User: What surface does this minibinder cover on its target, the general stress protein FMN-binding split barrel domain-containing protein?

Target sequence: MDSINQQQPEKNHEDLQGQSAGQKIKALAEKADTCFFCTRITTGLPLKVRPMAVREVDEQGNFWFLSAADSHKNADIATDRLVHLLFQGSTHSDFLSVAGIATISKDPEKIKALWNPILKTWFTEGIDDPRITVIQVATKEGYYWDNKHGNAIAFVKTLAGAATGITLDDSIEGKLRV

Starting binder: SLSLEEIRELVEGFEKLFNAVMAQPNPDKELLAKIRKALMILIYQYRKYHPDDPDPELEKQLTSSFQRTVKAIAQ

Folding the sequences together gives this model.
């Protein structure tokens, strides 16, 4: 019988849309201990991934960061505004992936709101450091799982198992209904 | 968590699946979205759980497969 359907968690790991999705994204991101910021999504250049500290997540699920104007990530965004953000909670509870559009600005009120004194380590002239920029990621879509024991991993393995069957069987659409 | 070897086997399988989907006259975008989702999970597993065990070929394979899948969905 089709084990893919029995291993698929309920809908809470699928597409997040609308303003209620924004509130869910905020809740999940605030529980996460690590954010990986992905740039160069469509440029043909190698994808870049680095950890970043989220400064704020708003009620619409938009993300806010402080970044140096001369950083590689700012240059990447100038070429390709599409970014992906990857999160996982420290207790295996959730996985969140966000696709969004990045915008760079120097709004002094937003810089002040996002500023933390520890950032003087990187911005040595403090809050008035001329290199400070704000990155806003306007969320377009997200994917979420409640991953206690590798539900996201189970999804990957189940999809890969279906792909093996697809290679040996022409009825791929029928085998991936979960 | 996934081992590096498991990640290698999975990304290879997803590359084959991607190629099969793209060979269709009207590639199934819902299936491409599932492949993209799986690749994002693999990238996270690689970065989070194997930071001291670099594998440049695997990293390149993961990231290029993800990028190709994103571009295919956008079309």
């Amino acid at each position: 019988m089709d084990s893919i359907n029995q291993q698929q968690p309920e809908k809470n790991h699928e597409d997040l849309q609308g303003q209620s999705a924004g509130q869910k994204i905020k809740a999940l991101a605030e529980k996460a201990d690590t954010c990986f910021f992905c740039t160069r999504i469509t440029t043909g250049l190698p994808l870049k991934v680095r950890p970043m500290a989220v400064r704020e997540v708003d009620e619409q699920g938009n993300f806010w960061f402080l970044s140096a104007a001369d950083s590689h990530k700012n240059a990447d965004i100038a070429t390709d505004r599409l970014v992906h953000l990857l999160f996982q909670g420290s207790t295996h509870s959730d996985f969140l992936s966000v696709a969004g559009i990045a915008t760079i600005s120097k709004d002094p009120e937003k810089i002040k709101a996002l500023w933390n004194p520890i950032l003087k380590t990187w911005f040595t002239e403090g809050i008035d450091d001329p290199r400070i920029t704000v990155i806003q990621v306007a969320t377009k879509e997200g994917y979420y799982w409640d991953n206690k024991h590798g539900n996201a991993i189970a999804f990957v393995k189940t999809l890969a198992g279906a792909a093996t069957g697809i290679t040996l069987d022409d009825s791929i659409e029928g085998k991936l209904r979960v | 968590s996934l081992s590096l070897e498991e990640i290698r086997e999975l990304v290879e399988g997803f590359e084959k699946l991607f190629n099969a989907v793209m060979a269709q006259p009207n590639p199934d975008k819902e299936l491409l979205a599932k492949i993209r989702k799986a690749l994002m999970i693999l990238i996270y597993q690689y970065r989070k759980y194997h930071p001291d065990d670099p594998d440049p070929e695997l990293e390149k394979q993961l990231t290029s497969s993800f990028q190709r899948t994103v571009k295919a969905i956008a079309q």

Reply: It covers a face of the target's strands, including Phe36, Leu86, Phe95 and Tyr143, along with nearby loops and a largely hydrophobic helical stretch from Ala152 to Thr164. The binder has 75 residues. Its helix 1 lies against that stretch, helix 2 spans both the stretch and the strands, and helix 3 reaches the loops around target Ile41 and Leu47. All structures and outcomes here are computed predictions, with no binding measurements behind them.

User: What does the first step, F14W/Q67M, do?

Reply: Predicted binding is greatly reduced. In the starting binder, Phe14 on helix 1 rests against target Val156, Leu159 and Ala160, while Gln67 on helix 3 hydrogen-bonds to the backbone of target Arg40 and Leu45. Tryptophan may be too bulky, and methionine cannot replace those bonds, but the variant cannot be placed reliably and neither replacement is isolated. The start remains the parent sequence, the best so far and the base for the next step.

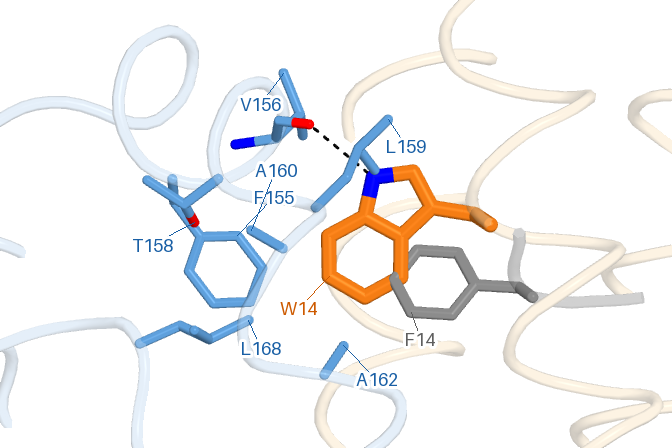
F14W near target Val156, Leu159 and Ala160, with the old side chain gray, the new one orange and target residues blue. Throughout, dashed lines are the polar contacts of just the one model drawn; the description keeps to bonds found in a majority of the models.

User: What about K37F, in helix 2?

Reply: This replacement is expected to enhance affinity. Binder Lys37 lies against target Tyr143, Trp145 and Phe155. Phenylalanine keeps Tyr143 and Trp145 as partners and adds target Phe95, Ser97 and Tyr144, while some neighboring contacts rearrange. A ring probably suits these aromatic surroundings better than a flexible, charged chain. K37F joins the parent sequence.

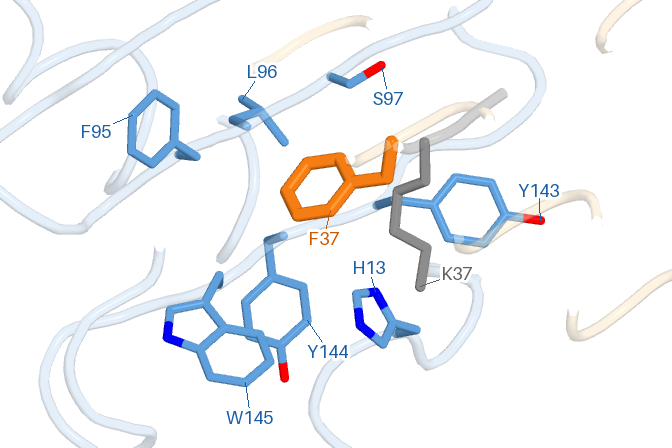
K37F among target Phe95, Ser97, Tyr143, Tyr144 and Trp145.

User: How does F14L/R47F compare?

Reply: It scores above the parent sequence, and both replacements are carried forward. Binder Leu14 keeps target Leu159 and Ala160 but lets go of Val156, which binder Leu42 picks up. On helix 2, Phe47 meets target Phe36 and Val49 as arginine does, and may be a better match for that nonpolar patch. The gain comes despite a lost salt bridge between binder Glu6 and target Lys157, and cannot be assigned to either replacement alone.

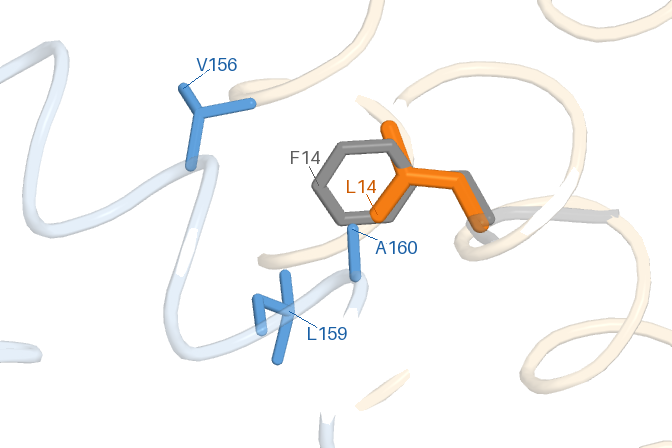
F14L beside target Val156, Leu159 and Ala160.

User: And M40A, in the middle of helix 2?

Reply: Predicted binding is improved, so M40A is kept. Binder Met40 touches target Leu86, Phe95 and Ser97, whereas alanine reaches only Phe95. Binder Arg36 also loses its hold on target Tyr143, as does binder Phe66 on target Leu47. These losses do not explain the gain, though a small side chain might let the helix sit more comfortably against the strands.

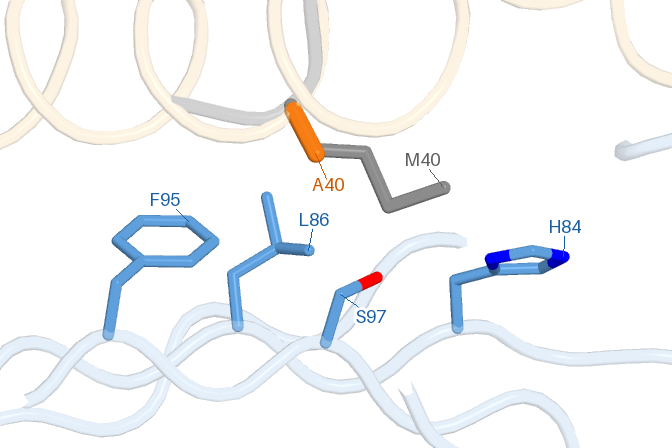
M40A facing target His84, Leu86, Phe95 and Ser97.

User: What happens with K34L/I43R, on the same helix?

Reply: The calculation strongly disfavors the pair, and it is dropped. Binder Lys34 only grazes target Phe155 and Leu159, and leucine settles against Phe155. Binder Ile43 sits on target Val49 and Leu86, which arginine merely brushes, and binder Gln67 loses its bond to the target Arg40 backbone. A charge on a hydrophobic patch is a plausible cause, but this step does not separate the replacements.

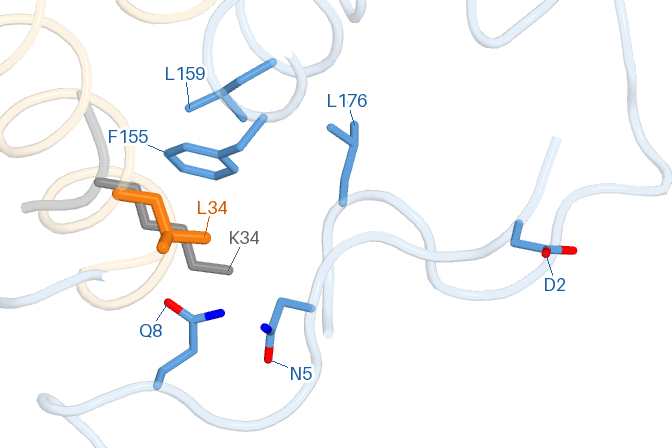
K34L near target Phe155 and Leu159.

User: What is the effect of Q45D?

Reply: Predicted binding is essentially unchanged. Gln45 on binder helix 2 hydrogen-bonds to target Gln88 and touches Ile153, while aspartate makes no lasting contact. Those interactions therefore seem to add little, although a new contact between binder Ile41 and target Phe155 may compensate. The parent sequence keeps glutamine.

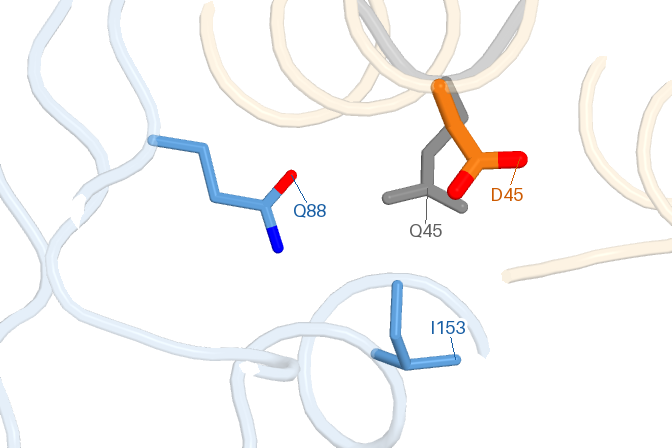
Q45D with target Gln88 and Ile153.

User: How does A33E/I41V fare?

Reply: It scores about level with the parent sequence and is not retained. On binder helix 2, Glu33 keeps alanine's contact with target Tyr143 but brings its negative charge near target Glu141. Binder Val41, like isoleucine, meets target Phe95 and Val156. The possible repulsion and the shorter side chain together have no evident cost.

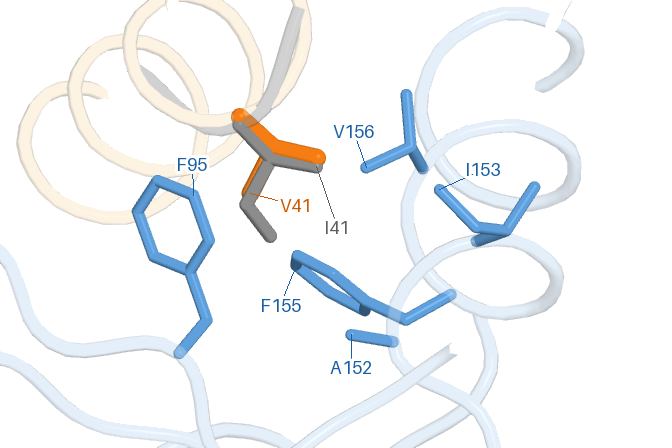
I41V among target Phe95, Phe155 and Val156.

User: What does Y44F do?

Reply: No real change in affinity is expected, and tyrosine stays. Either ring at this helix 2 position lies against target Phe36, Leu86, Phe87, Gln88 and Phe95, and phenylalanine also reaches target Thr34. The hydroxyl appears dispensable.

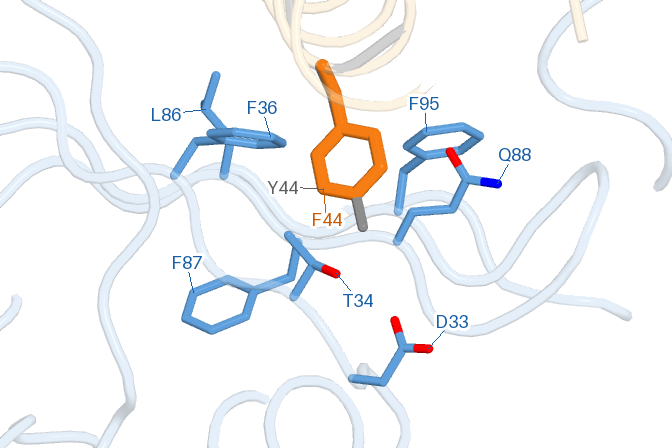
Y44F surrounded by target Thr34, Phe36, Leu86, Gln88 and Phe95.

User: And L10E, in helix 1?

Reply: The calculation has no clear preference, so leucine remains. Binder Leu10 contacts target Lys157 and Ala160. Glutamate keeps both and adds target Val156, and the salt bridge from binder Glu6 to target Lys157 returns. Better charge pairing may offset the loss of hydrophobic character.

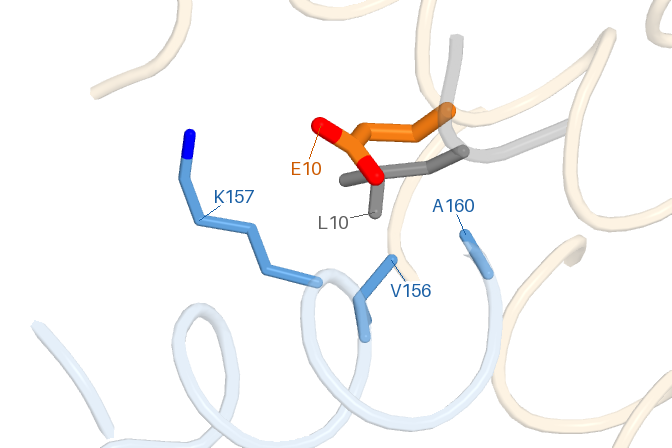
L10E alongside target Val156, Lys157 and Ala160.

User: What comes of F47Y?

Reply: Predicted binding is about the same. Both rings at binder position 47 cover target Phe36 and Val49, so the added hydroxyl seems to be accommodated without benefit. The parent sequence keeps Phe47.

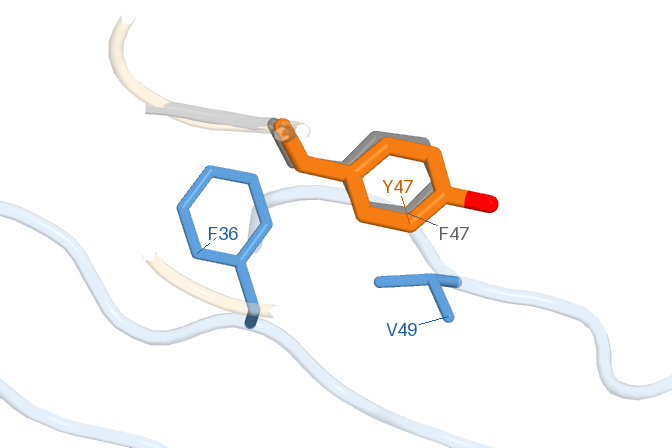
F47Y next to target Phe36 and Val49.

User: How about A20K, in helix 1?

Reply: This step is neither favored nor disfavored by the calculation, and is left out. Binder Ala20 has no persistent partner on the target, and the longer lysine only skims target Ala163, as suits a position at the rim of the interface.

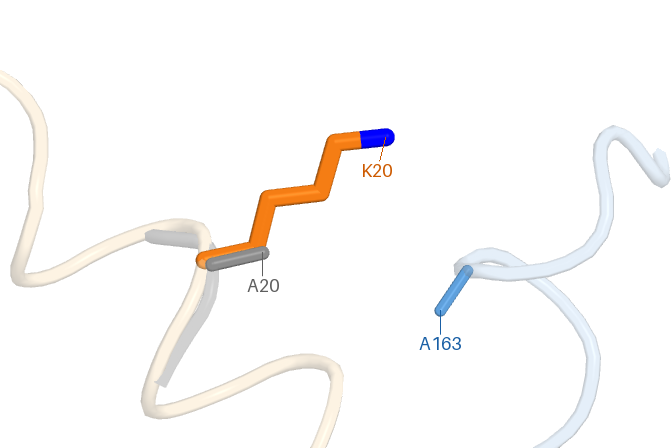
A20K near target Ala163.

User: What does F66Y do in helix 3?

Reply: It leaves predicted affinity much as it is. Binder Phe66 leans on target His84, and tyrosine adds a hydrogen bond to that residue. Such a bond competes with bonds to water, which may be why it brings no clear gain. Phenylalanine is retained.

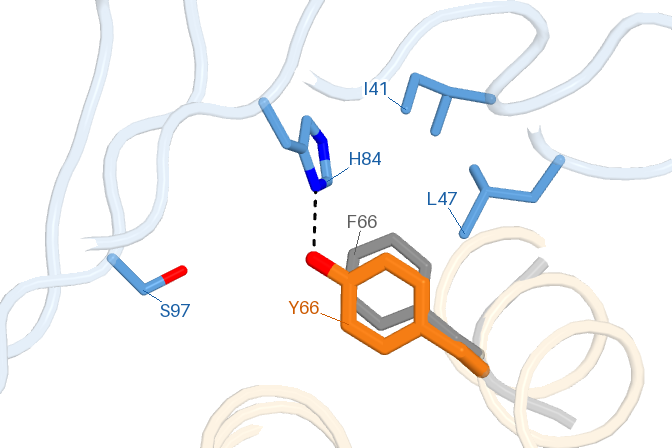
F66Y with target Ile41, Leu47, His84 and Ser97.

User: What about I41V by itself?

Reply: Alone, it also scores close to the parent sequence. Valine preserves the contacts with target Phe95 and Val156, suggesting that either branched hydrophobic side chain serves. It also implies that A33E is roughly neutral in the earlier pair. Binder Ile41 stays.

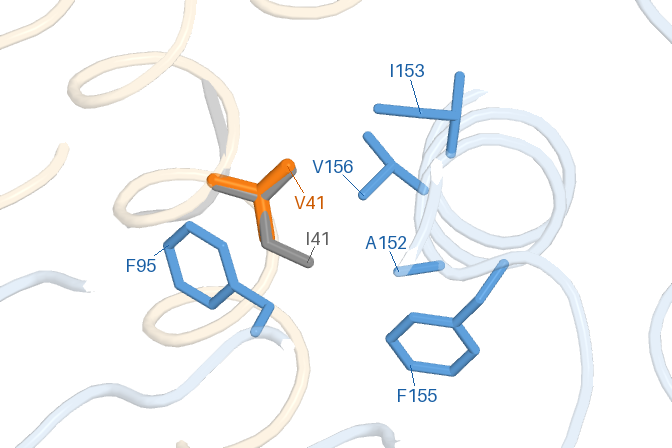
I41V beside target Phe95, Ala152 and Val156.

User: How does L17K/K48M turn out?

Reply: Predicted binding hardly moves, and neither replacement is adopted. On binder helix 1, Leu17 contacts target Leu159 and Ala163, whereas lysine just brushes Leu159. On helix 2, Met48 keeps contact with target Phe36 but gives up lysine's salt bridge to target Asp33 and hydrogen bond to Thr34. A new hydrogen bond from binder Tyr49 to target Gln88 may compensate, or the lost contacts may matter little.

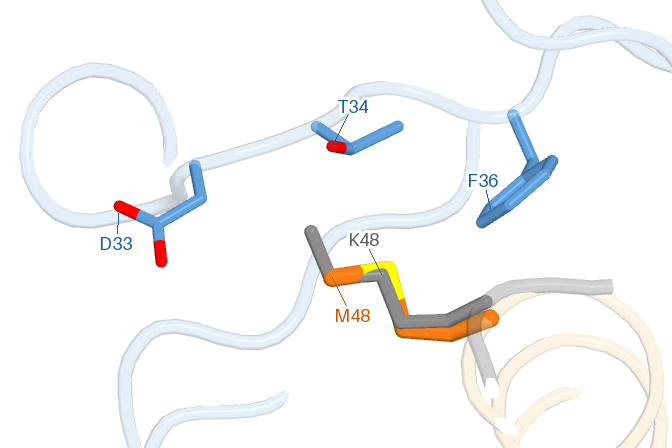
K48M facing target Asp33, Thr34 and Phe36.

User: And L31M?

Reply: Affinity is expected to stay about the same. At this position early in binder helix 2, leucine and methionine alike make only glancing contact with target Leu159, so a conservative replacement probably has little to alter. Leucine remains.

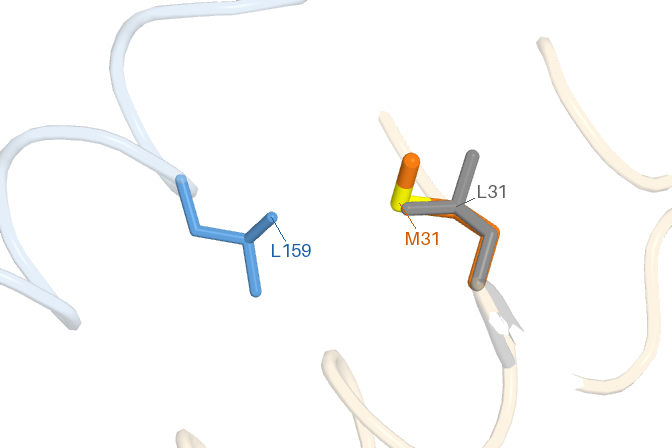
L31M near target Leu159.

User: What is the result of R36N/A40Y?

Reply: It scores far below the parent sequence and is discarded. On binder helix 2, Asn36 loses arginine's salt bridge to target Glu141 and finds no stable partner. Binder Tyr40 extends beyond target Phe95 to Leu86, Leu96 and Ser97, and hydrogen-bonds to the backbone of target Phe87 and Leu96. However, binder Phe37 parts from target Phe155, and binder Tyr44 from target Phe95. The large ring may push its neighbors out of place, though both replacements could contribute.

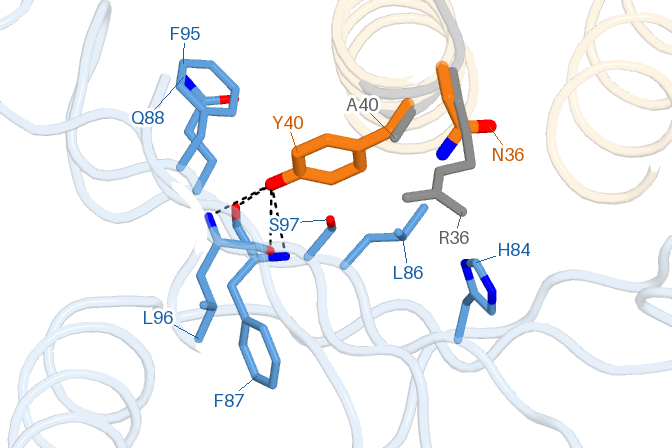
A40Y and R36N, with target Leu86, Phe87, Phe95, Leu96 and Ser97.

User: What does R36M do?

Reply: Predicted binding is effectively unchanged, and arginine stays. Methionine trades the salt bridge with target Glu141 for contact with target Tyr143. The bridge thus looks replaceable, which points toward binder Tyr40 as the problem in the previous step, although asparagine is not tested alone.

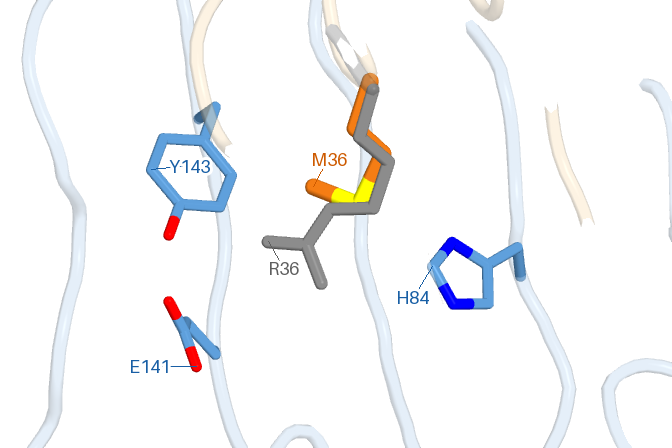
R36M among target His84, Glu141 and Tyr143.

User: Which design is best overall?

Reply: The one carrying F14L/K37F/M40A/R47F. It scores far above the start, and its interface is predicted with confidence.

Final sequence: SLSLEEIRELVEGLEKLFNAVMAQPNPDKELLAKIRFALAILIYQYFKYHPDDPDPELEKQLTSSFQRTVKAIAQ

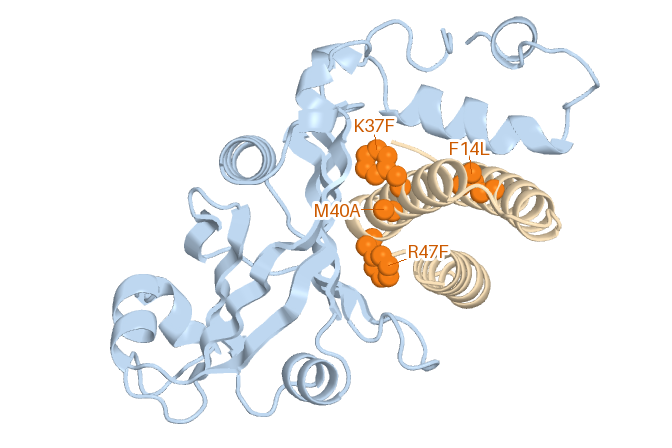
The whole final complex, with the target pale blue, the binder pale orange and side chains that differ from the start as orange spheres.

User: What does this target want from a binder?

Reply: The predictions favor a largely nonpolar helix 2 against the target's strands. The clearest preferences are an aromatic ring at binder position 37, among target Phe95, Tyr143 and Trp145, and a small residue at 40. Leucine at 14 and phenylalanine at 47 are favored as a pair. Phenylalanine or tyrosine serves at 44 and 47, and isoleucine or valine at 41. The best model also keeps binder Ile43 on target Val49 and Leu86, and binder Gln67 bonded to the target's loop backbone.

Adding or removing polar contacts at binder positions 45, 48 and 66 makes little predicted difference, and methionine can stand in for arginine at 36. The combinations to avoid are F14W/Q67M, K34L/I43R and R36N/A40Y. By inference from those pairs, the likely hazards are bulk at 14 or 40, charge at 43 and loss of hydrogen bonding at 67.